# Nanobody substitutions against a Synechococcus HTH crp-type domain-containing protein

The target, an HTH crp-type domain-containing protein from an unclassified Synechococcus: MSIQVIDGFIRLSAHHGDQIPETTLALMSPMEGGGFLHPKTCNLQLEALSETTLTIQYGQELISQQDDFLTEWLMALHVVRHPVKAEERLFNLLKLLVYRLGRRTREGCTLSFLLSHSRLAEIIGTTRSTVSRSMGKLRENGFISIEESKGLLTIKD

The starting binder, a 119-residue nanobody: EVQLLESGGGLVQPGGSLRLSCAASGRPLSDLFNAWFRQAPGKERELVSEITARGRLDYADSVKGRFTISRDNSKNTLYLQMNSLKPEDTAVYYCNAIDVWAPIKTSYWGQGTLVTVSS

This is the structural model for those sequences.
């Protein structure tokens, strides 16, 4: 299957029915996407993180030799989860998000969408309350800024 | 440590062209966000154009269609081709590279190169 984002941002997740929590596999933008093999052991779900336009195609010829963006994302998320300290995992996740999905701005590098603290906790393997505390420390220490009304997160210079 | 050396600025008439270069050493520019900024007298520094680490190109609205950012990885050099120059393009132009992945986000700046557009 192949996913192309024309505009906006998408979260790709896997689930195993209504009783098992879904697991984030990748986030996508117009610069992120392509062909991958549909996993046999799960159902895939797409969530729009902003107003989004995308195309979805099925077929074996869609799996290109260029990139397997899903493998790249899974490896990156594995690396992000390596540190023992949740605050370090959180900041590394935010760095990964701006690296792949963000833009350079005057103040730093800016992500044009926000993930909930519950979603961030799911991705890095911790509790929502731990994420909330860690986000507060990152803001207080000047590493990030958040404009919630505009949906912007900046990793500051 | 990354060092950035800009060149190619100068005096040019309206409608003219210049090509700015930024030679990098220390690390490949392809591993970093690359950008051109400019600062006109009495104004804040503004983003002109960028190449993200994933290869996305972007431009300020004021320069779209006139400026082209590019990178030559074999020479580890960032370029800004500036065409159809206007007096309002007069500024010091700065090369910028950012390593978002470093333990502390590290921003590298060149010394700047002056572009003056006047008749």
């Amino acid at each position: 299957m192949s996913i192309q984002v024309i505009d906006g941002f998408i979260r790709l997740s896997a689930h195993h029915g209504d009783q098992i929590p879904e697991t984030t596999l990748a986030l996508m933008s117009p610069m992120e996407g392509g062909g991958f093999l549909h996993p046999k052991t799960c159902n895939l779900q797409l969530e729009a993180l902003s107003e989004t336009t995308l195309t979805i195609q099925y077929g074996q010829e869609l799996i290109s030799q260029q990139d397997d963006f899903l493998t790249e994302w899974l490896m990156a998320l594995h690396v992000v989860r390596h540190p023992v300290k949740a605050e370090e995992r959180l900041f590394n996740l935010l760095k990964l998000l701006v690296y792949r999905l963000g833009r350079r701005t005057r103040e730093g590098c800016t992500l044009s969408f926000l993930l909930s603290h519950s979603r961030l906790a799911e991705i890095i393997g911790t509790t929502r309350s731990t994420v909330s505390r860690s986000m507060g420390k990152l803001r207080e220490n000047g590493f990030i800024s958040i404009e919630e009304s505009k949906g912007l997160l900046t990793i500051k210079d | 440590e990354v060092q950035l050396l800009e060149s190619g600025g100068g005096l040019v008439q309206p409608g003219g062209s210049l090509r700015l270069s930024c030679a990098a050493s220390g690390r490949p520019l392809s591993d970093l966000f690359n950008a051109w900024f400019r600062q006109a007298p009495g104004k804040e520094r503004e983003l002109v154009s960028e190449i993200t680490a994933r290869g996305r190109l972007d431009y300020a609205d004021s320069v779209k269609g006139r400026f082209t950012i590019s990178r030559d990885n074999s020479k580890n050099t960032l370029y800004l081709q500036m065409n159809s120059l206007k007096p309002e393009d007069t500024a010091v132009y700065y090369c910028n590279a950012i390593d978002v992945w470093a333990p502390i986000k590290t921003s590298y700046w060149g010394q700047g190169t002056l572009v003056t557009v006047s008749s």

The site includes a target helix bearing F91, K95 and Y99, the following loop with basic R103, R104 and R106, nearby C109, and the C-terminal I155, K156 and D157. The binder meets it with all three CDR loops and part of its framework. Numbering is sequential along each chain and follows no antibody scheme.

All structures and binding outcomes here are computed, not measured. Each mutant is made from, and compared with, the best design so far, called the incumbent.

## 1. K105P

What happens when K105P puts a proline into CDR3?

Result: The mutant is expected to be a far stronger binder and becomes the incumbent. The lysine lies along target I155, K156 and D157, with a hydrogen bond to the I155 backbone and a salt bridge to D157. Proline gives up those polar links and rests against target F91, K95 and I155. Its compact ring probably suits this largely nonpolar patch, and may also stiffen the loop.

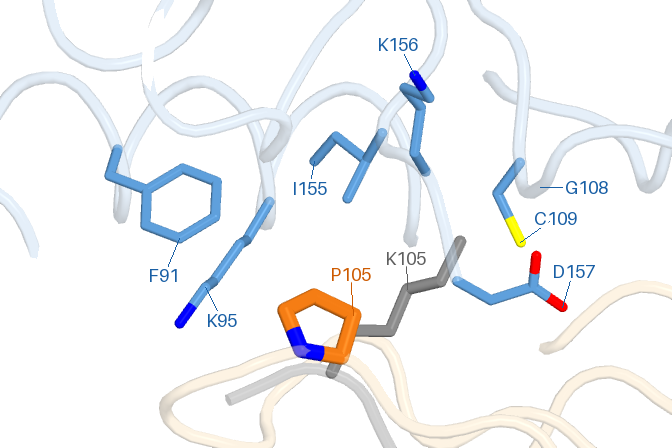
K105P, with the old side chain gray, the new one orange and target residues, including F91, K95, I155 and D157, blue. Throughout, dashed lines are the polar contacts of just the one model drawn; the text goes by what most predictions agree on, which may be fewer bonds.

## 2. P103R

How does P103R, which adds a positive charge to CDR3, fare?

Result: It is predicted to be harmless but no improvement, so the incumbent stays. Both residues hydrogen-bond to target K95 through their backbone, which may be why the side chain matters little.

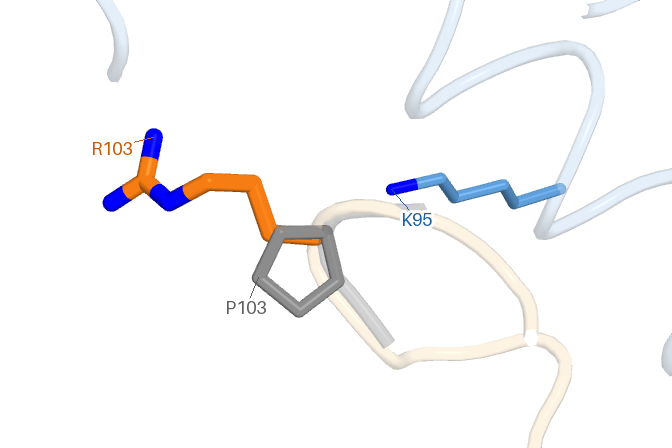
P103R beside target K95.

## 3. F33S

What does F33S, trading a CDR1 ring for a small polar group, do?

Result: This substitution is expected to hurt and is dropped. Phenylalanine touches target V98, Y99, G102, R103 and C109, spanning helix and loop. Serine instead hydrogen-bonds to target R104, and the binder shifts. Binder E50 gains a salt bridge to target R104 but loses its bond to that residue's backbone, while binder E44 loses its salt bridge to target R106. The new polar contacts apparently cannot repay these losses.

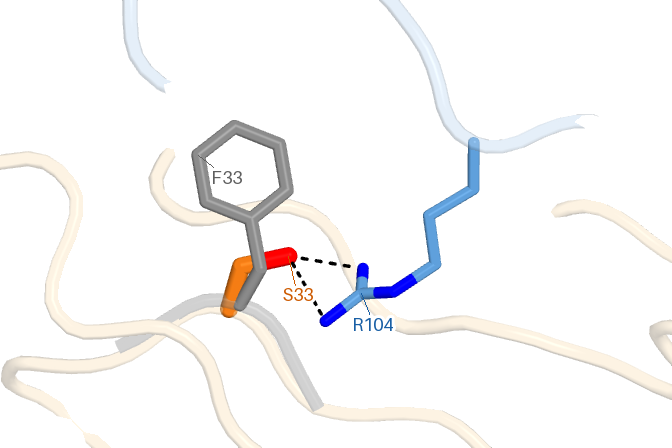
F33S near target R104, with the old binder laid onto the new pose.

## 4. D31A

Does removing a CDR1 charge with D31A matter?

Result: Predicted binding is about the same, and the incumbent stands. Aspartate only grazes target Y99 and alanine makes no lasting contact, so there seems little to lose.

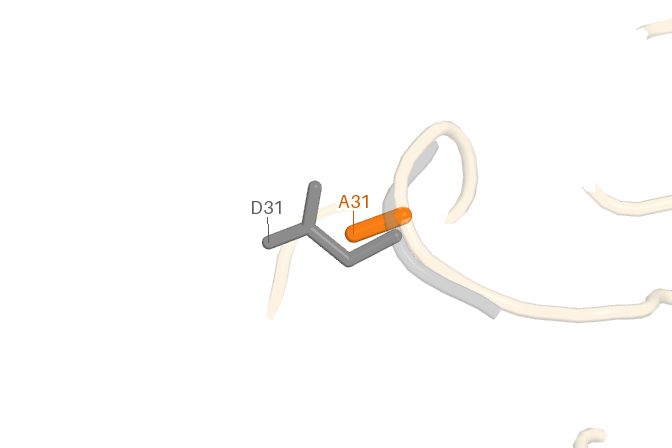
D31A, with no target residue close enough to be drawn.

## 5. I98F

What follows when I98F places an aromatic ring in CDR3?

Result: I98F is expected to help and is carried forward. Phenylalanine keeps isoleucine's contacts with target C109 and D157 and also reaches R104. Elsewhere, binder D58 gains a salt bridge to target R103. The broader side chain plausibly fills the space between the target's loop and C-terminus more fully.

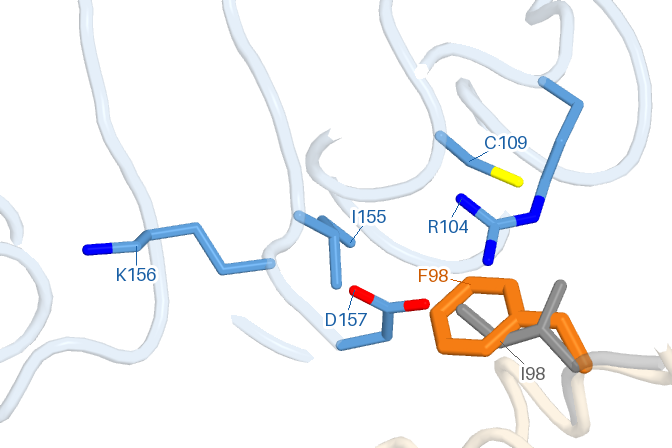
I98F among target R104, C109 and D157.

## 6. A53S

What does A53S achieve by adding a hydroxyl to CDR2?

Result: The substitution is predicted to be neutral and is not kept. Serine sits against target Y99 as alanine does and adds a hydrogen bond to its backbone, while binder D58 loses its salt bridge. A new hydrogen bond often gains little because it replaces one to water.

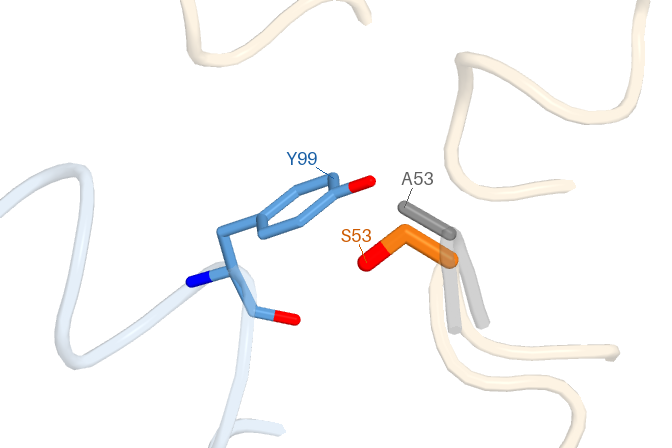
A53S against target Y99.

## 7. R54K

Does R54K, exchanging one basic CDR2 residue for another, make a difference?

Result: No real change in binding is expected, so arginine stays. Lysine still contacts target Y99 and the like-charged R100, but lacks arginine's salt bridge to target E72. That bridge appears dispensable.

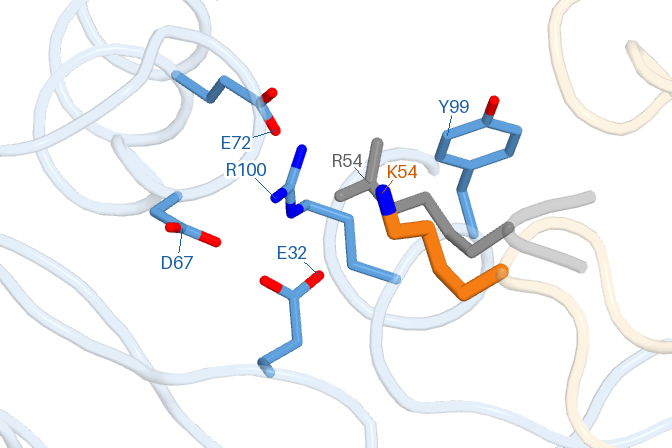
R54K with target E32, E72, Y99 and R100.

## 8. N96Q

What if N96Q lengthens a CDR3 amide side chain by one carbon?

Result: The mutant is expected to be a weaker binder and is set aside. Asparagine hydrogen-bonds to target R104, whereas glutamine merely brushes R104 and D157. Binder S107 also loses its hydrogen bond to target R104, and binder F37 its contact with target R106. The shorter side chain probably holds the amide at a more suitable distance.

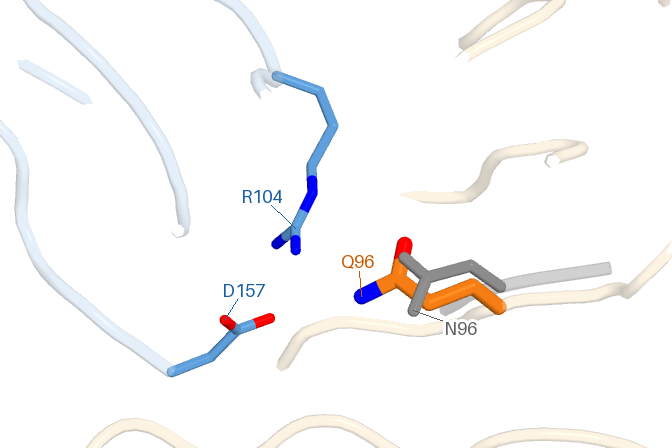
N96Q near target R104 and D157.

## 9. W101L

How does the binder respond to W101L, a smaller hydrophobic residue in CDR3?

Result: W101L is predicted to be helpful, making this mutant the incumbent. Tryptophan lies on target K95, L96 and Y99, and leucine keeps only K95 and Y99. Neighbouring contacts rearrange, with binder F33, F98 and V100 picking up target G102, G108 and V98, respectively. Shedding bulk may let the loop settle more comfortably against the helix.

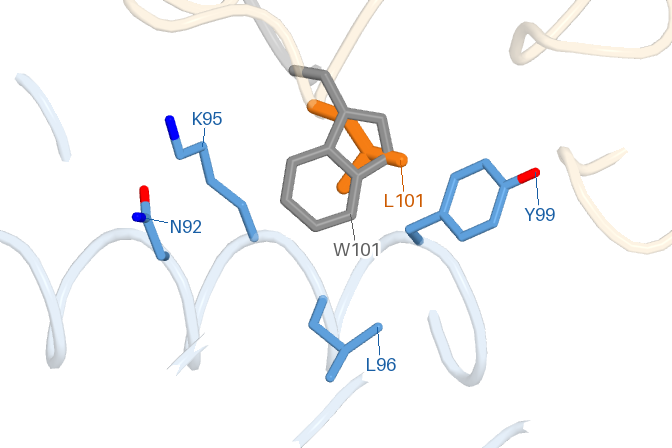
W101L beside target K95, L96 and Y99.

## 10. S107G

What comes of removing a CDR3 side chain with S107G?

Result: It is expected neither to help nor to hurt, and serine is retained. Serine touches and hydrogen-bonds to target D157. Glycine bonds to the same residue through its backbone, which may compensate.

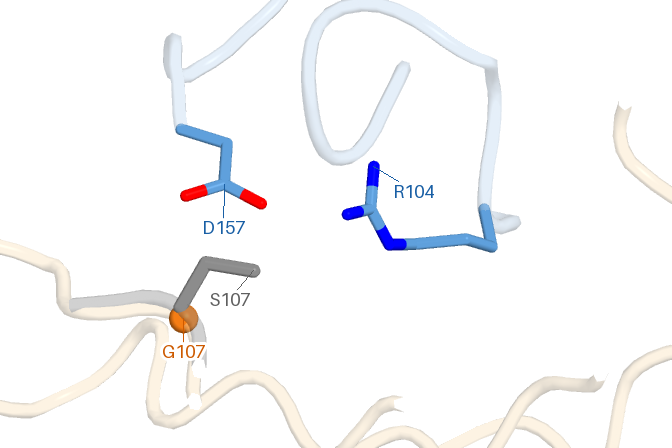
S107G near target R104 and D157.

## 11. L101S

What happens when L101S makes this CDR3 position small and polar?

Result: The change is predicted to be harmless, though leucine stays. Leucine's contacts with target K95 and Y99 become only glancing with serine. This suggests that the earlier gain owes more to removing tryptophan than to leucine's own contacts.

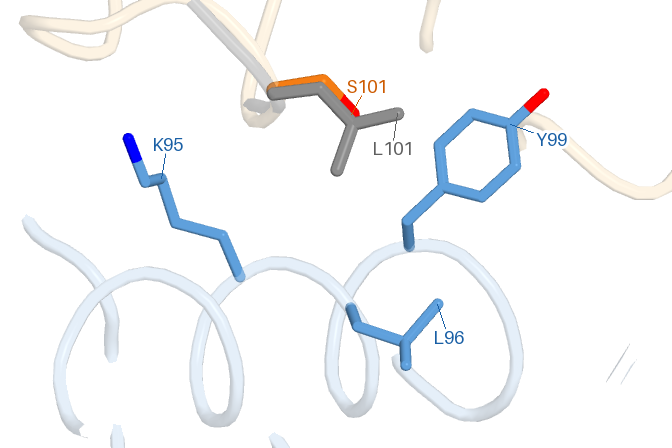
L101S beside target K95, L96 and Y99.

## 12. F33L

How does an aliphatic side chain fare in CDR1 with F33L?

Result: This mutant is expected to bind about as well as the incumbent, which remains. Of phenylalanine's contacts with target Y99, G102, R103 and C109, leucine keeps only Y99, while binder F37 and F98 gain target T105 and R104, respectively. Taken with F33S, this suggests that hydrophobic bulk matters more here than aromaticity.

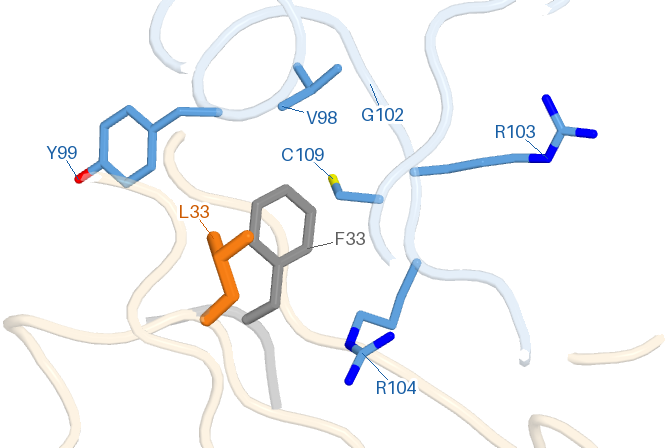
F33L among target Y99, G102, R103 and C109.

## 13. I104V

Does trimming a carbon from CDR3 with I104V have an effect?

Result: Essentially none is predicted, and the incumbent holds. Both side chains only skim target F143, so this position seems peripheral.

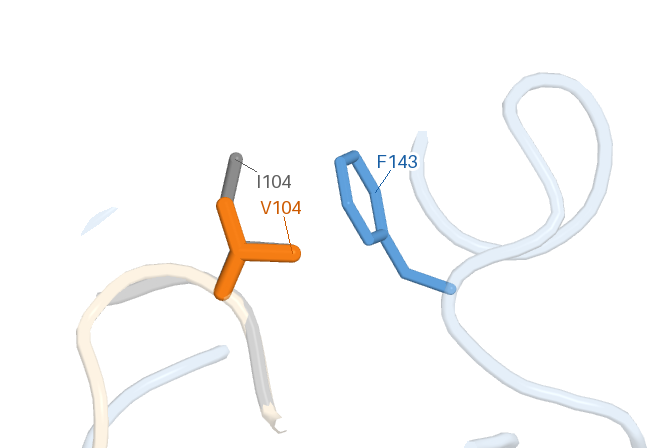
I104V near target F143.

## 14. A53P

What does A53P do by constraining the CDR2 backbone?

Result: It is predicted to be neutral and is not adopted. Proline leans on target Y99 just as alanine does. With serine also tolerated, several compact residues appear to serve equally.

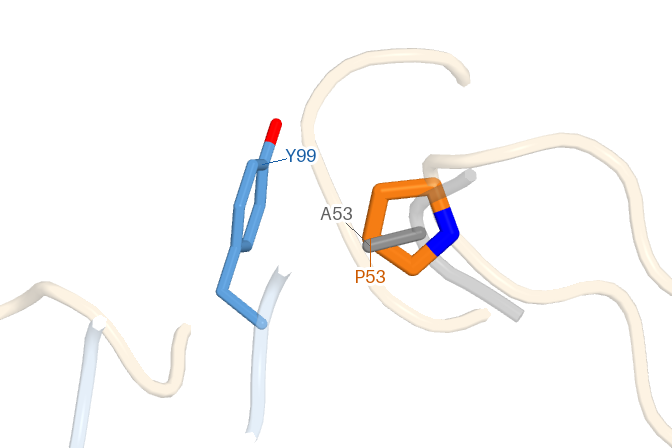
A53P against target Y99.

## 15. E50W

What if E50W replaces a CDR2 acid with a large aromatic residue?

Result: Binding is expected to stay about level, so glutamate remains. Both residues lie against target R103 and R104 and hydrogen-bond to the R104 backbone. Negative charge seems unnecessary despite these arginines, although new contacts, such as binder L47 with target T105, could offset its loss.

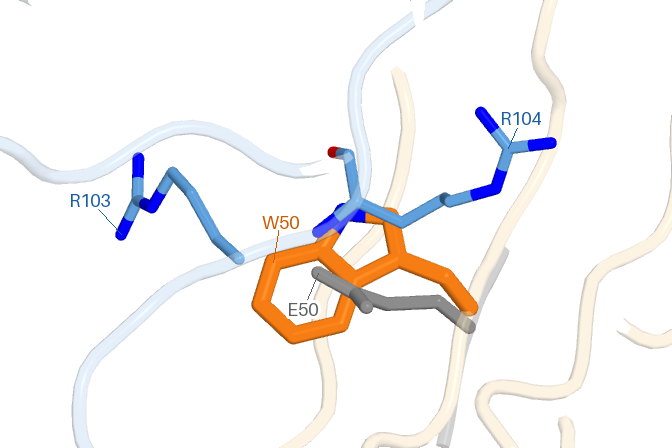
E50W alongside target R103 and R104.

## 16. R54Q

How does neutralizing a CDR2 charge with R54Q play out?

Result: R54Q is predicted to be harmless, without displacing the incumbent. Glutamine keeps the contact with target R100 but loses the salt bridges to target E32 and E72. Relief of repulsion from R100 may compensate, but lysine's similar outcome suggests that these charge pairings simply contribute little.

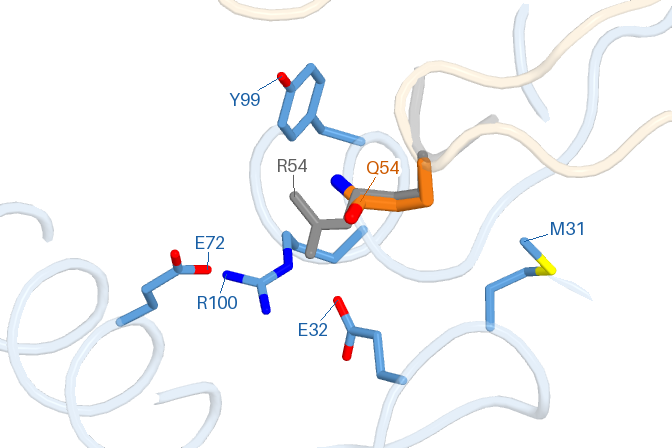
R54Q with target E32, E72 and R100.

## What this target wants from a binder

The best design carries K105P, I98F and W101L and is expected to be a far stronger binder than the start.

Its sequence: EVQLLESGGGLVQPGGSLRLSCAASGRPLSDLFNAWFRQAPGKERELVSEITARGRLDYADSVKGRFTISRDNSKNTLYLQMNSLKPEDTAVYYCNAFDVLAPIPTSYWGQGTLVTVSS

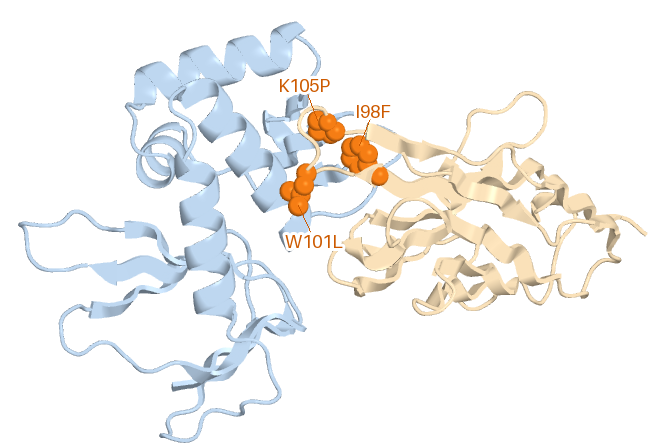
The final complex, with the target pale blue, the binder pale orange and side chains that differ from the start as orange spheres.

The predictions favor a closely fitting CDR3. They prefer proline to lysine at binder position 105, against target F91, K95 and I155, and phenylalanine to isoleucine at 98, beside target C109 and D157. Binder position 101 does better with a modest side chain, leucine or serine, facing the helix. Asparagine at 96, bonded to target R104, and a sizeable hydrophobic residue at 33, against target Y99, are worth preserving.

Binder positions 31, 50, 53, 54, 103, 104 and 107 tolerate the substitutions tried, and an extra salt bridge or hydrogen bond is no guarantee of better predicted binding. The choices the predictions disfavor are serine at 33, glutamine at 96, tryptophan at 101 and, above all, lysine at 105.